Substitutions in a nanobody directed at a protein tyrosine phosphatase

The target is a low molecular weight protein tyrosine phosphatase family protein from Betaproteobacteria.

Target sequence: MPTDLINVLFICGKNRWRSQTAEQMFAGHPDIACASASLSHDVDVAVTGELLEWAELIFVMEPEHKDKLSDRFKDHLRGKRVVCLGILDHYKYMDPALVKLLRIKVPPHLPGGGQVY

Starting nanobody, numbered sequentially along its chain: QVQLQESGGGLEQAGDSLRLSCAASGLTSSTNYAGWFRQAPGKEREFVAYIILIAGSTYYTNSVKGRFTISRDNAKNTVYLQMNSLKPEDTAVYYCARSRSSIGLPDEEGYDYWGQGTQVTVSS

Here is the predicted structure of the unmutated complex.
């Protein structure tokens, strides 16, 4: 059985609306495994060292999320590819405008040419 | 595809303990979330517990908190439900489930893959 999926983690700042939308959109992708988390501690899935160690490709939504991640988790980011999508906190879960942005911005970084599942 | 098989069900006395296992095979690394559900005769299937496999975080329905423990052995692709202080009300078919997404984990609609179930019967 093939086991060489790329582990992809989507990270938001204060909520998980953008990251959960991305997780749901790409969960069916044949070459990746997805998870989502927030840098806030007031959420159901917060970023942890364990999640970062699992991740091979990390998407953050805003540049300050990358800075916060580096400040809090420097040792866990060694060798990790971190991509900022530039998506502001203007969207709720599965907002059609957010889905459209994610459909454009995420696939170029994924294996297999960007198919959405 | 992910295939799930529960085991460990049986007949127990109230107050006893039982451990259920859920062995997973296939493309299991794509499923980061696992849960247990149960269905008593004539009732809807209800949520029992879930675990975030990559983080170890757990959540339980109120009626089992402090009595049941969900756990994992990622090396064996196996999830467990340790059931202590069993009550007749715990009598049900227990199902394990896995999901590729963190959405709807307390709801059965949030899970992509299901086992066939194992019967747990608790007599008074």
């Amino acid at each position: 059985m093939p086991t060489d999926l790329i582990n992809v983690l989507f990270i938001c700042g204060k909520n998980r609306w953008r990251s959960q939308t991305a997780e749901q959109m790409f969960a069916g992708h044949p070459d990746i495994a997805c998870a989502s988390a927030s840098l806030s501690h007031d959420v159901d899935v917060a970023v942890t060292g364990e999640l970062l160690e699992w991740a091979e490709l990390i998407f953050v939504m805003e540049p300050e999320h990358k800075d916060k991640l580096s400040d809090r988790f420097k040792d866990h980011l060694r060798g990790k590819r971190v991509v900022c999508l530039g998506i502001l906190d203007h969207y709720k879960y599965m907002d059609p405008a957010l889905v459209k942005l994610l459909r454009i911005k995420v696939p170029p970084h994924l294996p297999g040419g960007g198919q959405v599942y | 595809q992910v295939q799930l098989q529960e085991s460990g069900g049986g007949l127990e006395q109230a107050g006893d303990s039982l451990r259920l296992s859920c062995a997973a095979s296939g493309l299991t690394s794509s499923t980061n979330y696992a849960g247990w559900f149960r269905q008593a005769p004539g009732k809807e299937r209800e949520f029992v517990a879930y675990i975030i496999l990559i983080a170890g975080s757990t959540y339980y329905t109120n009626s089992v908190k402090g009595r049941f423990t969900i756990s994992r052995d990622n090396a064996k692709n196996t999830v467990y439900l340790q059931m202590n202080s069993l009550k007749p009300e715990d009598t049900a078919v227990y199902y394990c489930a896995r999901s590729r997404s963190s959405i709807g984990l307390p709801d059965e609609e949030g899970y992509d893959y299901w086992g066939q179930g194992t019967q747990v019967t608790v007599s008074s």

All structures and binding outcomes here come from computational predictions of the complex, not from measurements.

Variant 1. In the starting binder, Asn32 in CDR1 hydrogen-bonds to the backbone of target Cys34, and Ser102 in CDR3 hydrogen-bonds to target Arg16 and Glu23. Which direction does binding move with p.Asn32Ile and p.Ser102Leu?

Prediction: Sharply downward, so the starting design is still the running best. The variant cannot be placed reliably on the target. Neither hydrocarbon side chain can form hydrogen bonds, which probably leaves polar target groups without partners.

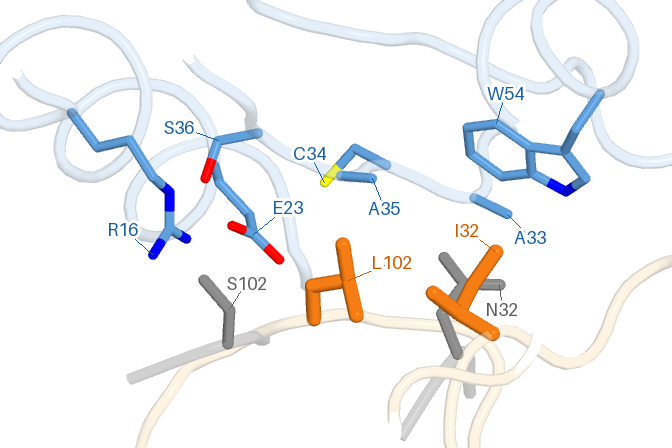
Binder substitutions p.Asn32Ile and p.Ser102Leu, with old side chains in gray, new ones in orange, and target residues including Arg16, Glu23 and Cys34 in blue. Here and below, any dashes link polar atoms that lie close in one sampled model; the discussion ignores those that don't recur across predictions.

Variant 2. Binder Ser29 in CDR1 grazes target Leu5 and Ala33, while Arg100 in CDR3 rests against target Ala27. What do p.Ser29Gly and p.Arg100Lys do to binding?

Prediction: They impair it and are dropped. Gly29 keeps the same faint contacts, but Lys100 only brushes target Glu23, Ala27 and Cys34. Lysine preserves the charge, so the cost may lie in looser packing, or in glycine making CDR1 more flexible.

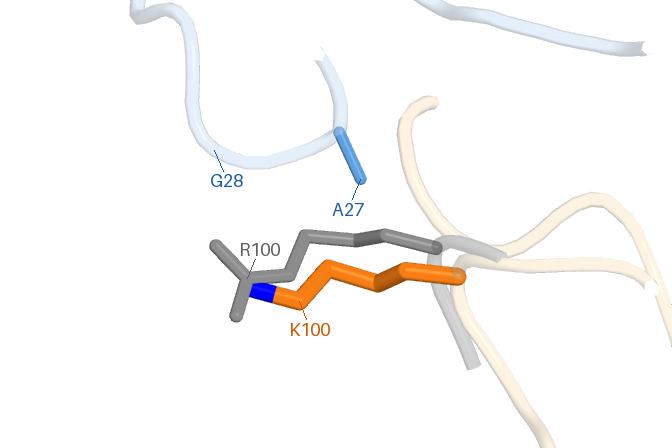
Binder substitution p.Arg100Lys beside target Ala27 and Gly28.

Variant 3. In the binder's CDR1, Leu27 lies against target Leu5, and Tyr33 both packs against and hydrogen-bonds to target Glu23. Is binding diminished with p.Leu27Ile and p.Tyr33Arg?

Prediction: Yes, greatly, and the running best stands. No dependable bound arrangement emerges. Arginine could in principle pair with glutamate, but it may be a poor replacement for the tyrosine ring. Isoleucine's different branching could also contribute.

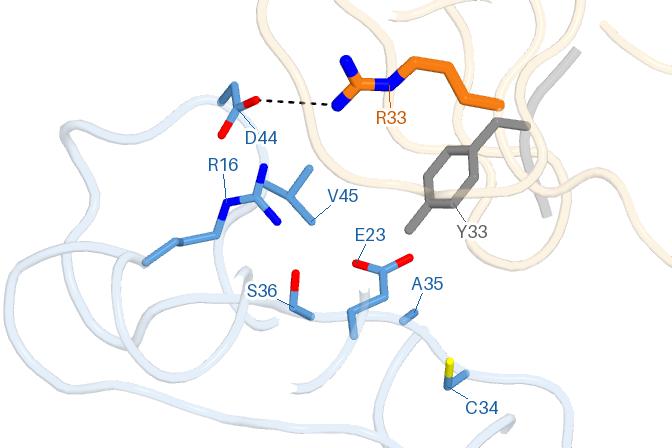
Binder substitution p.Tyr33Arg among target residues including Arg16, Glu23 and Val45.

Variant 4. Binder Ser29 lightly touches target Leu5 and Ala33, and Ile52 in CDR2 meets target Val45. Is the effect of p.Ser29Ile and p.Ile52Val on affinity positive, negative, or null?

Prediction: Negative, so neither is kept. The modelled complex is too uncertain to show new contacts. Valine may fall short of target Val45, or a branched side chain may fit poorly at binder position 29.

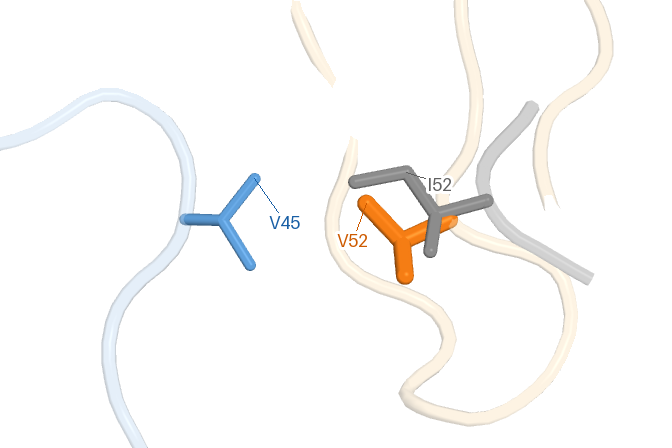
Binder substitution p.Ile52Val beside target Val45.

Variant 5. In the binder's CDR3, Arg100 contacts target Ala27, and Ile103 nestles against target Gln20, Gln24 and Tyr93. Which way does binding move with p.Arg100Val and p.Ile103Tyr?

Prediction: Downward, leaving the running best unchanged. The binder's position is unresolved. Valine lacks arginine's reach, and tyrosine may be too large for the space beside the target helix.

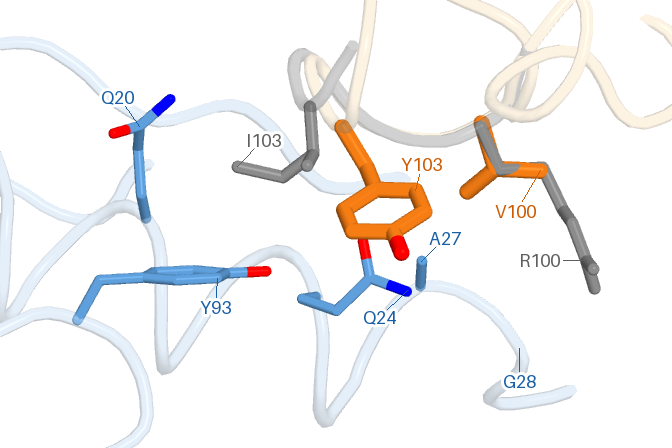
Binder substitutions p.Arg100Val and p.Ile103Tyr, laid onto the earlier design's pose, with target Gln20, Gln24, Ala27 and Tyr93.

Variant 6. Binder Asn32 bonds to the backbone of target Cys34, and binder Ile103 sits against target Gln20, Gln24 and Tyr93. How do p.Asn32Ser and p.Ile103Leu affect binding?

Prediction: They impair it severely and are discarded. No convincing complex is obtained. Although both substitutions are conservative, serine may be too short to reach the target strand, and leucine distributes the same bulk differently.

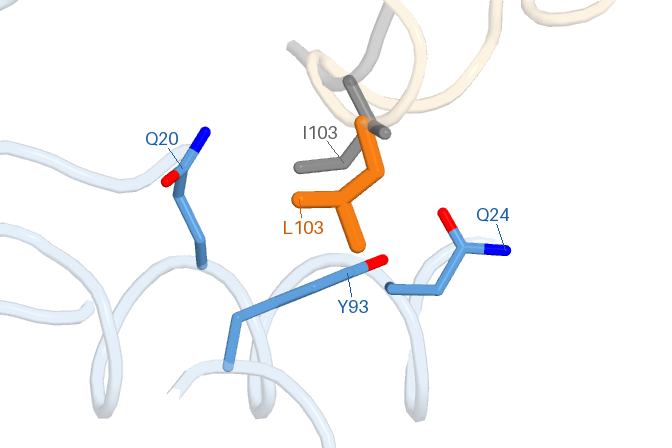
Binder substitution p.Ile103Leu with target Gln20, Gln24 and Tyr93.

Variant 7. Binder Leu27 contacts target Leu5, and Ser101 in CDR3 hydrogen-bonds to target Gln24. Is binding diminished in the variant with p.Leu27Met and p.Ser101Gly?

Prediction: Yes, by a wide margin, and the running best stays. The variant has no trustworthy placement. Glycine removes the serine hydroxyl, and both substitutions add flexibility, which could make the bound shape costlier to adopt.

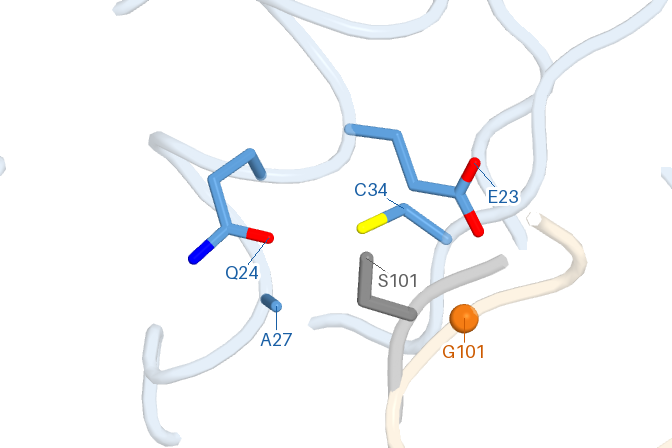
Binder substitution p.Ser101Gly near target Glu23, Gln24 and Ala27.

Variant 8. Binder Ile54 in CDR2 packs against target Leu51 and Trp54, and binder Ile103 against target Gln20, Gln24 and Tyr93. Is the effect of p.Ile54Met and p.Ile103Met on affinity positive, negative, or null?

Prediction: Strongly negative, so both are dropped. New contacts cannot be assigned with confidence. Methionine is also hydrophobic, which suggests that a compact, branched shape matters at one or both sites.

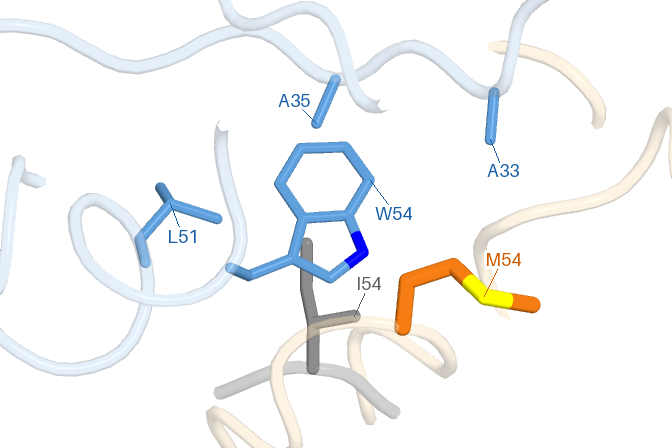
Binder substitution p.Ile54Met with target Ala33, Ala35, Leu51 and Trp54.

Variant 9. In the binder's CDR1, Gly26 has no consistent target contact, and Ser29 skims target Leu5 and Ala33. Which direction does binding move with p.Gly26Asn and p.Ser29Glu?

Prediction: Steeply downward, and neither is retained. The binder finds no well-defined position, and the sparse original contacts do not explain the loss. Perhaps the loop needs glycine's backbone freedom, or a charge is unwelcome beside target Leu5.

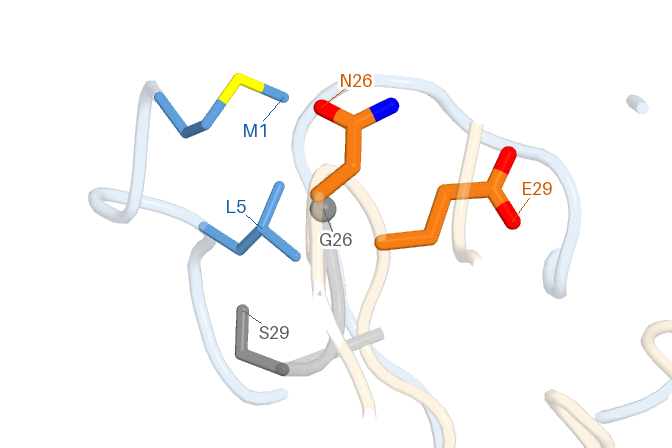
Binder substitutions p.Gly26Asn and p.Ser29Glu, laid onto the earlier design's pose, near target Met1 and Leu5.

Variant 10. Binder Ser29 makes glancing contact with target Leu5 and Ala33, while binder Tyr33 presses against and hydrogen-bonds to target Glu23. What do p.Ser29Ala and p.Tyr33Lys do to binding?

Prediction: They impair it greatly, so the running best holds. The bound geometry is uncertain. As in variant 3, a positive charge seems not to make up for tyrosine, though neither variant changes position 33 alone.

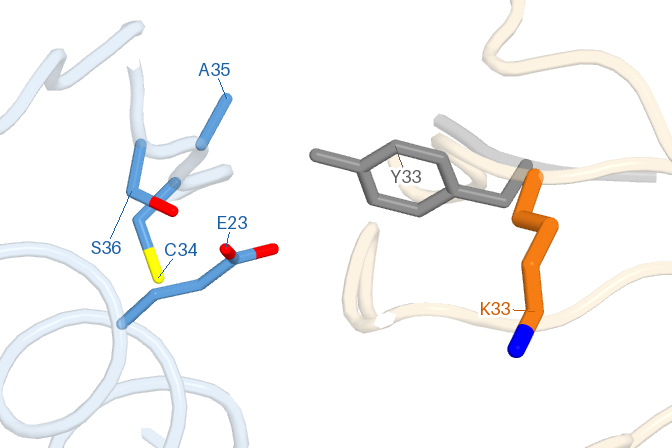
Binder substitution p.Tyr33Lys with target Glu23, Cys34, Ala35 and Ser36.

Variant 11. Binder Asn32 hydrogen-bonds to the backbone of target Cys34, and binder Ser101 to target Gln24. Is binding diminished with p.Asn32Ile and p.Ser101Pro?

Prediction: Yes, severely, and the pair is discarded. No reliable binding mode appears. Both side chains lose their hydrogen-bonding groups, and proline may also distort CDR3.

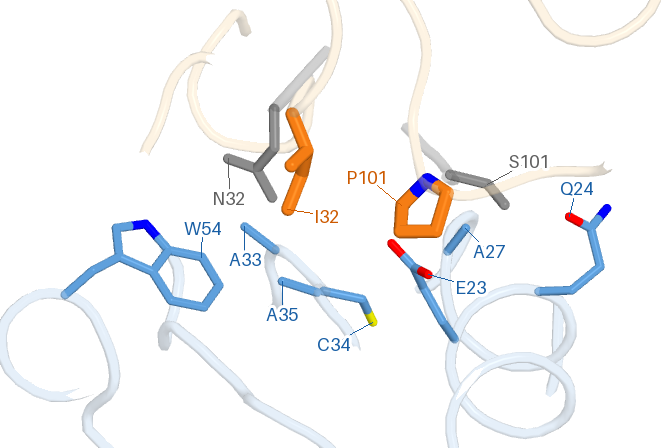
Binder substitutions p.Asn32Ile and p.Ser101Pro, laid onto the earlier design's pose, with target Glu23, Gln24 and Cys34.

Variant 12. Binder Ser30 in CDR1 brushes target Leu5 and Ala33. Binder Ser102 hydrogen-bonds to target Arg16 and Glu23, engaging the latter through its own backbone too. Is the effect of p.Ser30Pro and p.Ser102Asp on affinity positive, negative, or null?

Prediction: Strongly negative, with no change to the running best. The complex is too doubtful to interpret. Aspartate would plausibly repel target Glu23, while proline could restrict CDR1.

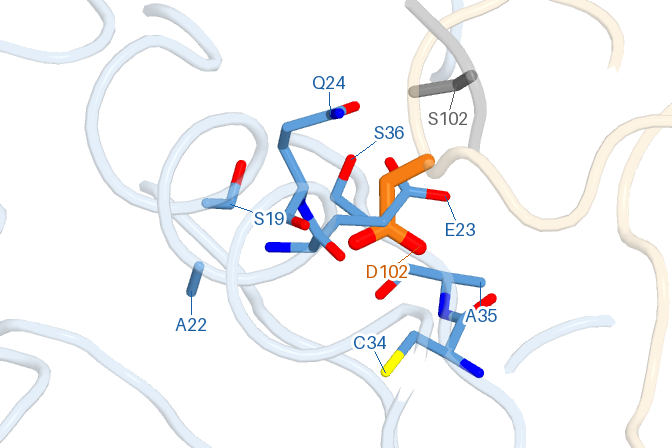
Binder substitution p.Ser102Asp, laid onto the earlier design's pose, near target Ser19, Glu23 and Ser36.

Variant 13. Binder Asn32 bonds to the backbone of target Cys34, and binder Arg100 leans on target Ala27. Which way does binding move with p.Asn32Glu and p.Arg100Met?

Prediction: Far downward, so neither carries forward. The variant cannot be positioned with confidence. Glutamate is longer than asparagine and lacks its hydrogen-bond donor, so it may not suit the target backbone. Losing arginine could add to the cost.

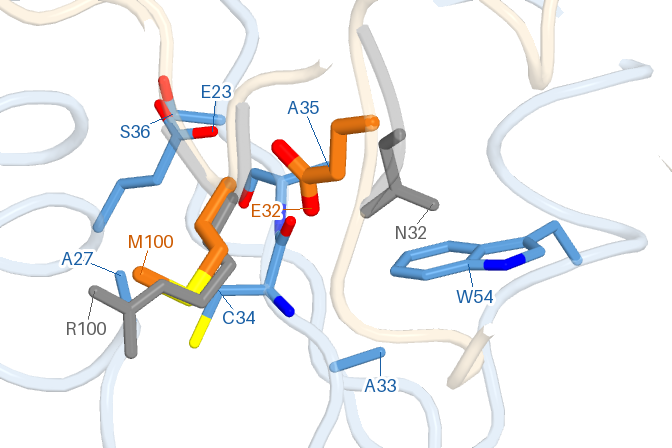
Binder substitutions p.Asn32Glu and p.Arg100Met, laid onto the earlier design's pose, with target Glu23, Ala27 and Cys34.

Variant 14. Binder Ile54 lies against target Leu51 and Trp54, and binder Ser101 hydrogen-bonds to target Gln24. How do p.Ile54Phe and p.Ser101Leu affect binding?

Prediction: They impair it heavily and are dropped. No clear bound arrangement results. Both add bulk that may crowd the target helices, and leucine cannot replace serine's hydrogen bond.

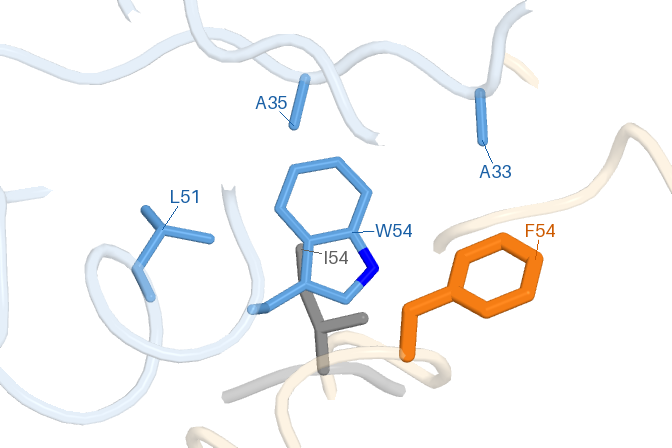
Binder substitution p.Ile54Phe with target Ala33, Ala35, Leu51 and Trp54.

Variant 15. Binder Ser29 grazes target Leu5 and Ala33, and Ala55 in CDR2 just reaches target Glu50. Is binding diminished with p.Ser29Asn and p.Ala55Gly?

Prediction: No; it is enhanced, and this variant becomes the running best. Asn29 packs against target Leu5, the Gly55 backbone hydrogen-bonds to target Glu50, and binder Ile54 gains packing against that glutamate. Asparagine offers more reach than serine without a charge, and removing alanine's methyl group may let CDR2 settle closer to the helix. Either substitution, or both, could account for the gain.

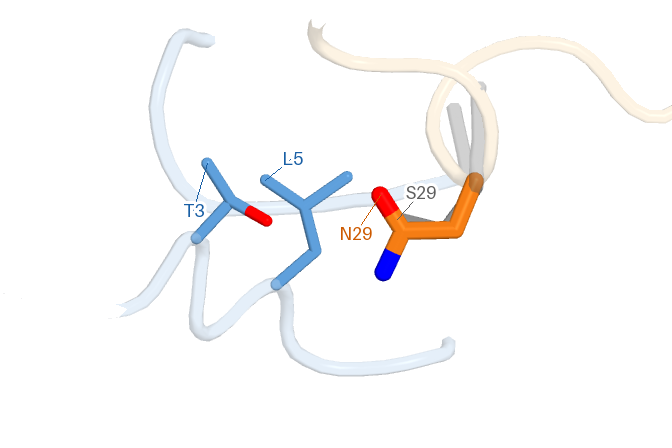
Binder substitution p.Ser29Asn beside target Thr3 and Leu5.

Variant 16. The running best now carries Asn29 and Gly55. Its Asn32 bonds to the backbone of target Cys34, and its Ile54 contacts target Glu50, Leu51 and Trp54. Is the effect of p.Asn32His and p.Ile54Val on affinity positive, negative, or null?

Prediction: Negative, so neither is kept. His32 preserves the hydrogen bond and adds packing against target Ala35 and Trp54. Val54 keeps isoleucine's partners, and binder Ser30 settles against target Ala33. However, binder Leu27 and Ser101 lose their packing against target Leu5 and Glu23, respectively, and binder Ser102 loses a hydrogen bond to target Gln20. The larger histidine or smaller valine may shift the binder, trading local gains for losses elsewhere.

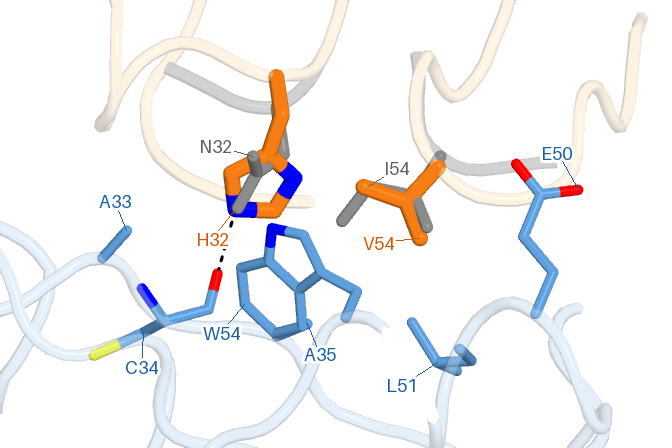
Binder substitutions p.Asn32His and p.Ile54Val with target Cys34, Ala35, Glu50, Leu51 and Trp54.

Variant 17. Binder Ile54 contacts target Glu50, Leu51 and Trp54. Binder Ser101 sits against target Glu23 and Gln24, hydrogen-bonding to the latter. Which direction does binding move with p.Ile54Val and p.Ser101Pro?

Prediction: Sharply downward, and the running best is unchanged. The binder's placement becomes unreliable. Val54 allows a defined complex in variant 16, so suspicion falls on proline, which removes a hydroxyl and constrains the backbone, though its effect is not isolated.

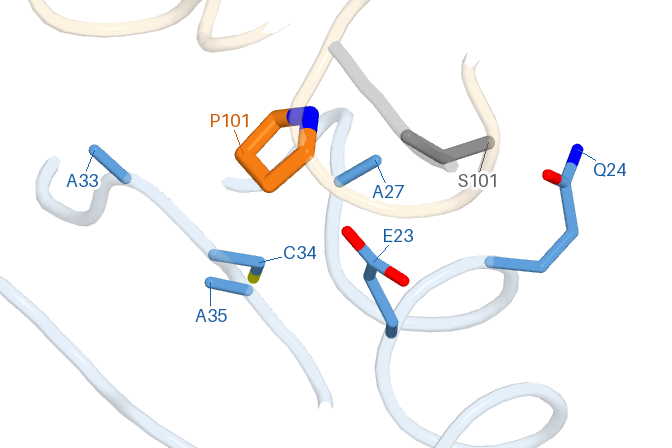
Binder substitution p.Ser101Pro, laid onto the earlier design's pose, near target Glu23, Gln24 and Ala27.

Variant 18. In the binder's CDR3, Ile103 rests against target Gln20, Gln24 and Tyr93, while Asp107 makes no lasting target contact. What do p.Ile103Val and p.Asp107Arg do to binding?

Prediction: They enhance it, and both join the running best. Val103 keeps the same partners, and Arg107 likewise has no stable contact, so the contacts do not explain the gain. Valine may fit more easily while preserving isoleucine's branching, or the charge reversal may alter loop shape or longer-range electrostatics.

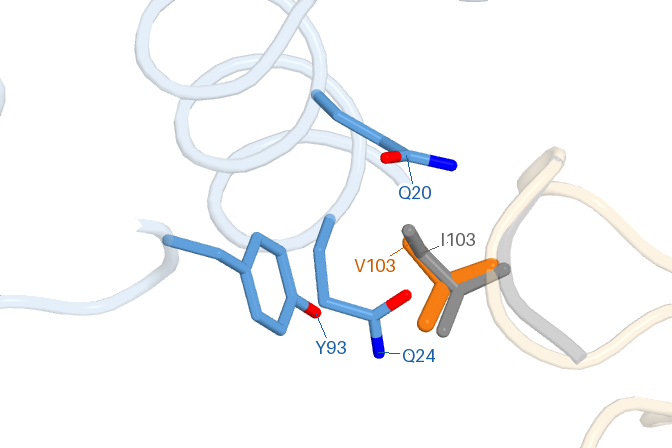
Binder substitution p.Ile103Val with target Gln20, Gln24 and Tyr93.

The best design overall is variant 18, carrying p.Ser29Asn, p.Ala55Gly, p.Ile103Val and p.Asp107Arg. It is predicted to bind far better than the starting design, with moderate confidence in the modelled interface.

Final sequence: QVQLQESGGGLEQAGDSLRLSCAASGLTNSTNYAGWFRQAPGKEREFVAYIILIGGSTYYTNSVKGRFTISRDNAKNTVYLQMNSLKPEDTAVYYCARSRSSVGLPREEGYDYWGQGTQVTVSS

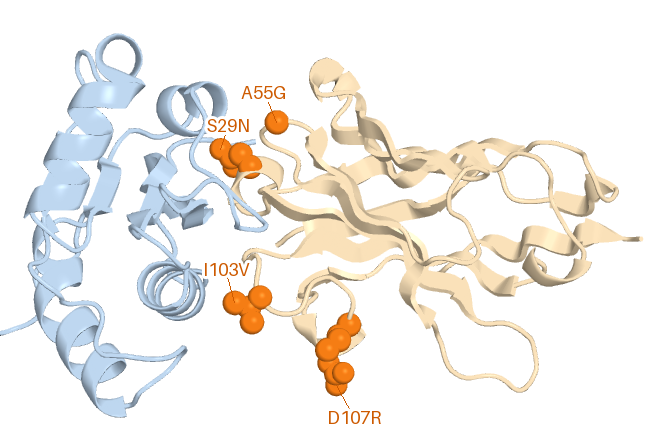
The final complex, with the target in pale blue, the binder in pale orange, and side chains that differ from the start as orange spheres.

The predictions favor a binder that keeps its polar core. Tyr33 and the small hydroxyl-bearing Ser101 and Ser102 together hydrogen-bond to target Arg16, Gln20, Glu23 and Gln24, while the Asn32 amide meets the backbone of target Cys34.

Around that core, they favor closely fitted packing: binder Leu27 and Asn29 against target Leu5, the long Arg100 against target Ala27, the branched Ile54 against target Glu50, Leu51 and Trp54, and the compact Val103 against target Gln20, Gln24 and Tyr93. Binder Gly55 offers its backbone to target Glu50, and Arg107 is retained without an evident contact.

Because substitutions come in pairs, preferences at single positions remain inferences. Taken together, the predictions favor adjusting lightly engaged positions while sparing the hydrogen bonds, although CDR1 appears sensitive even at its edge. They disfavor hydrophobic or charged replacements in the polar core, proline at positions 30 and 101, and methionine or aromatic rings at positions 54 and 103.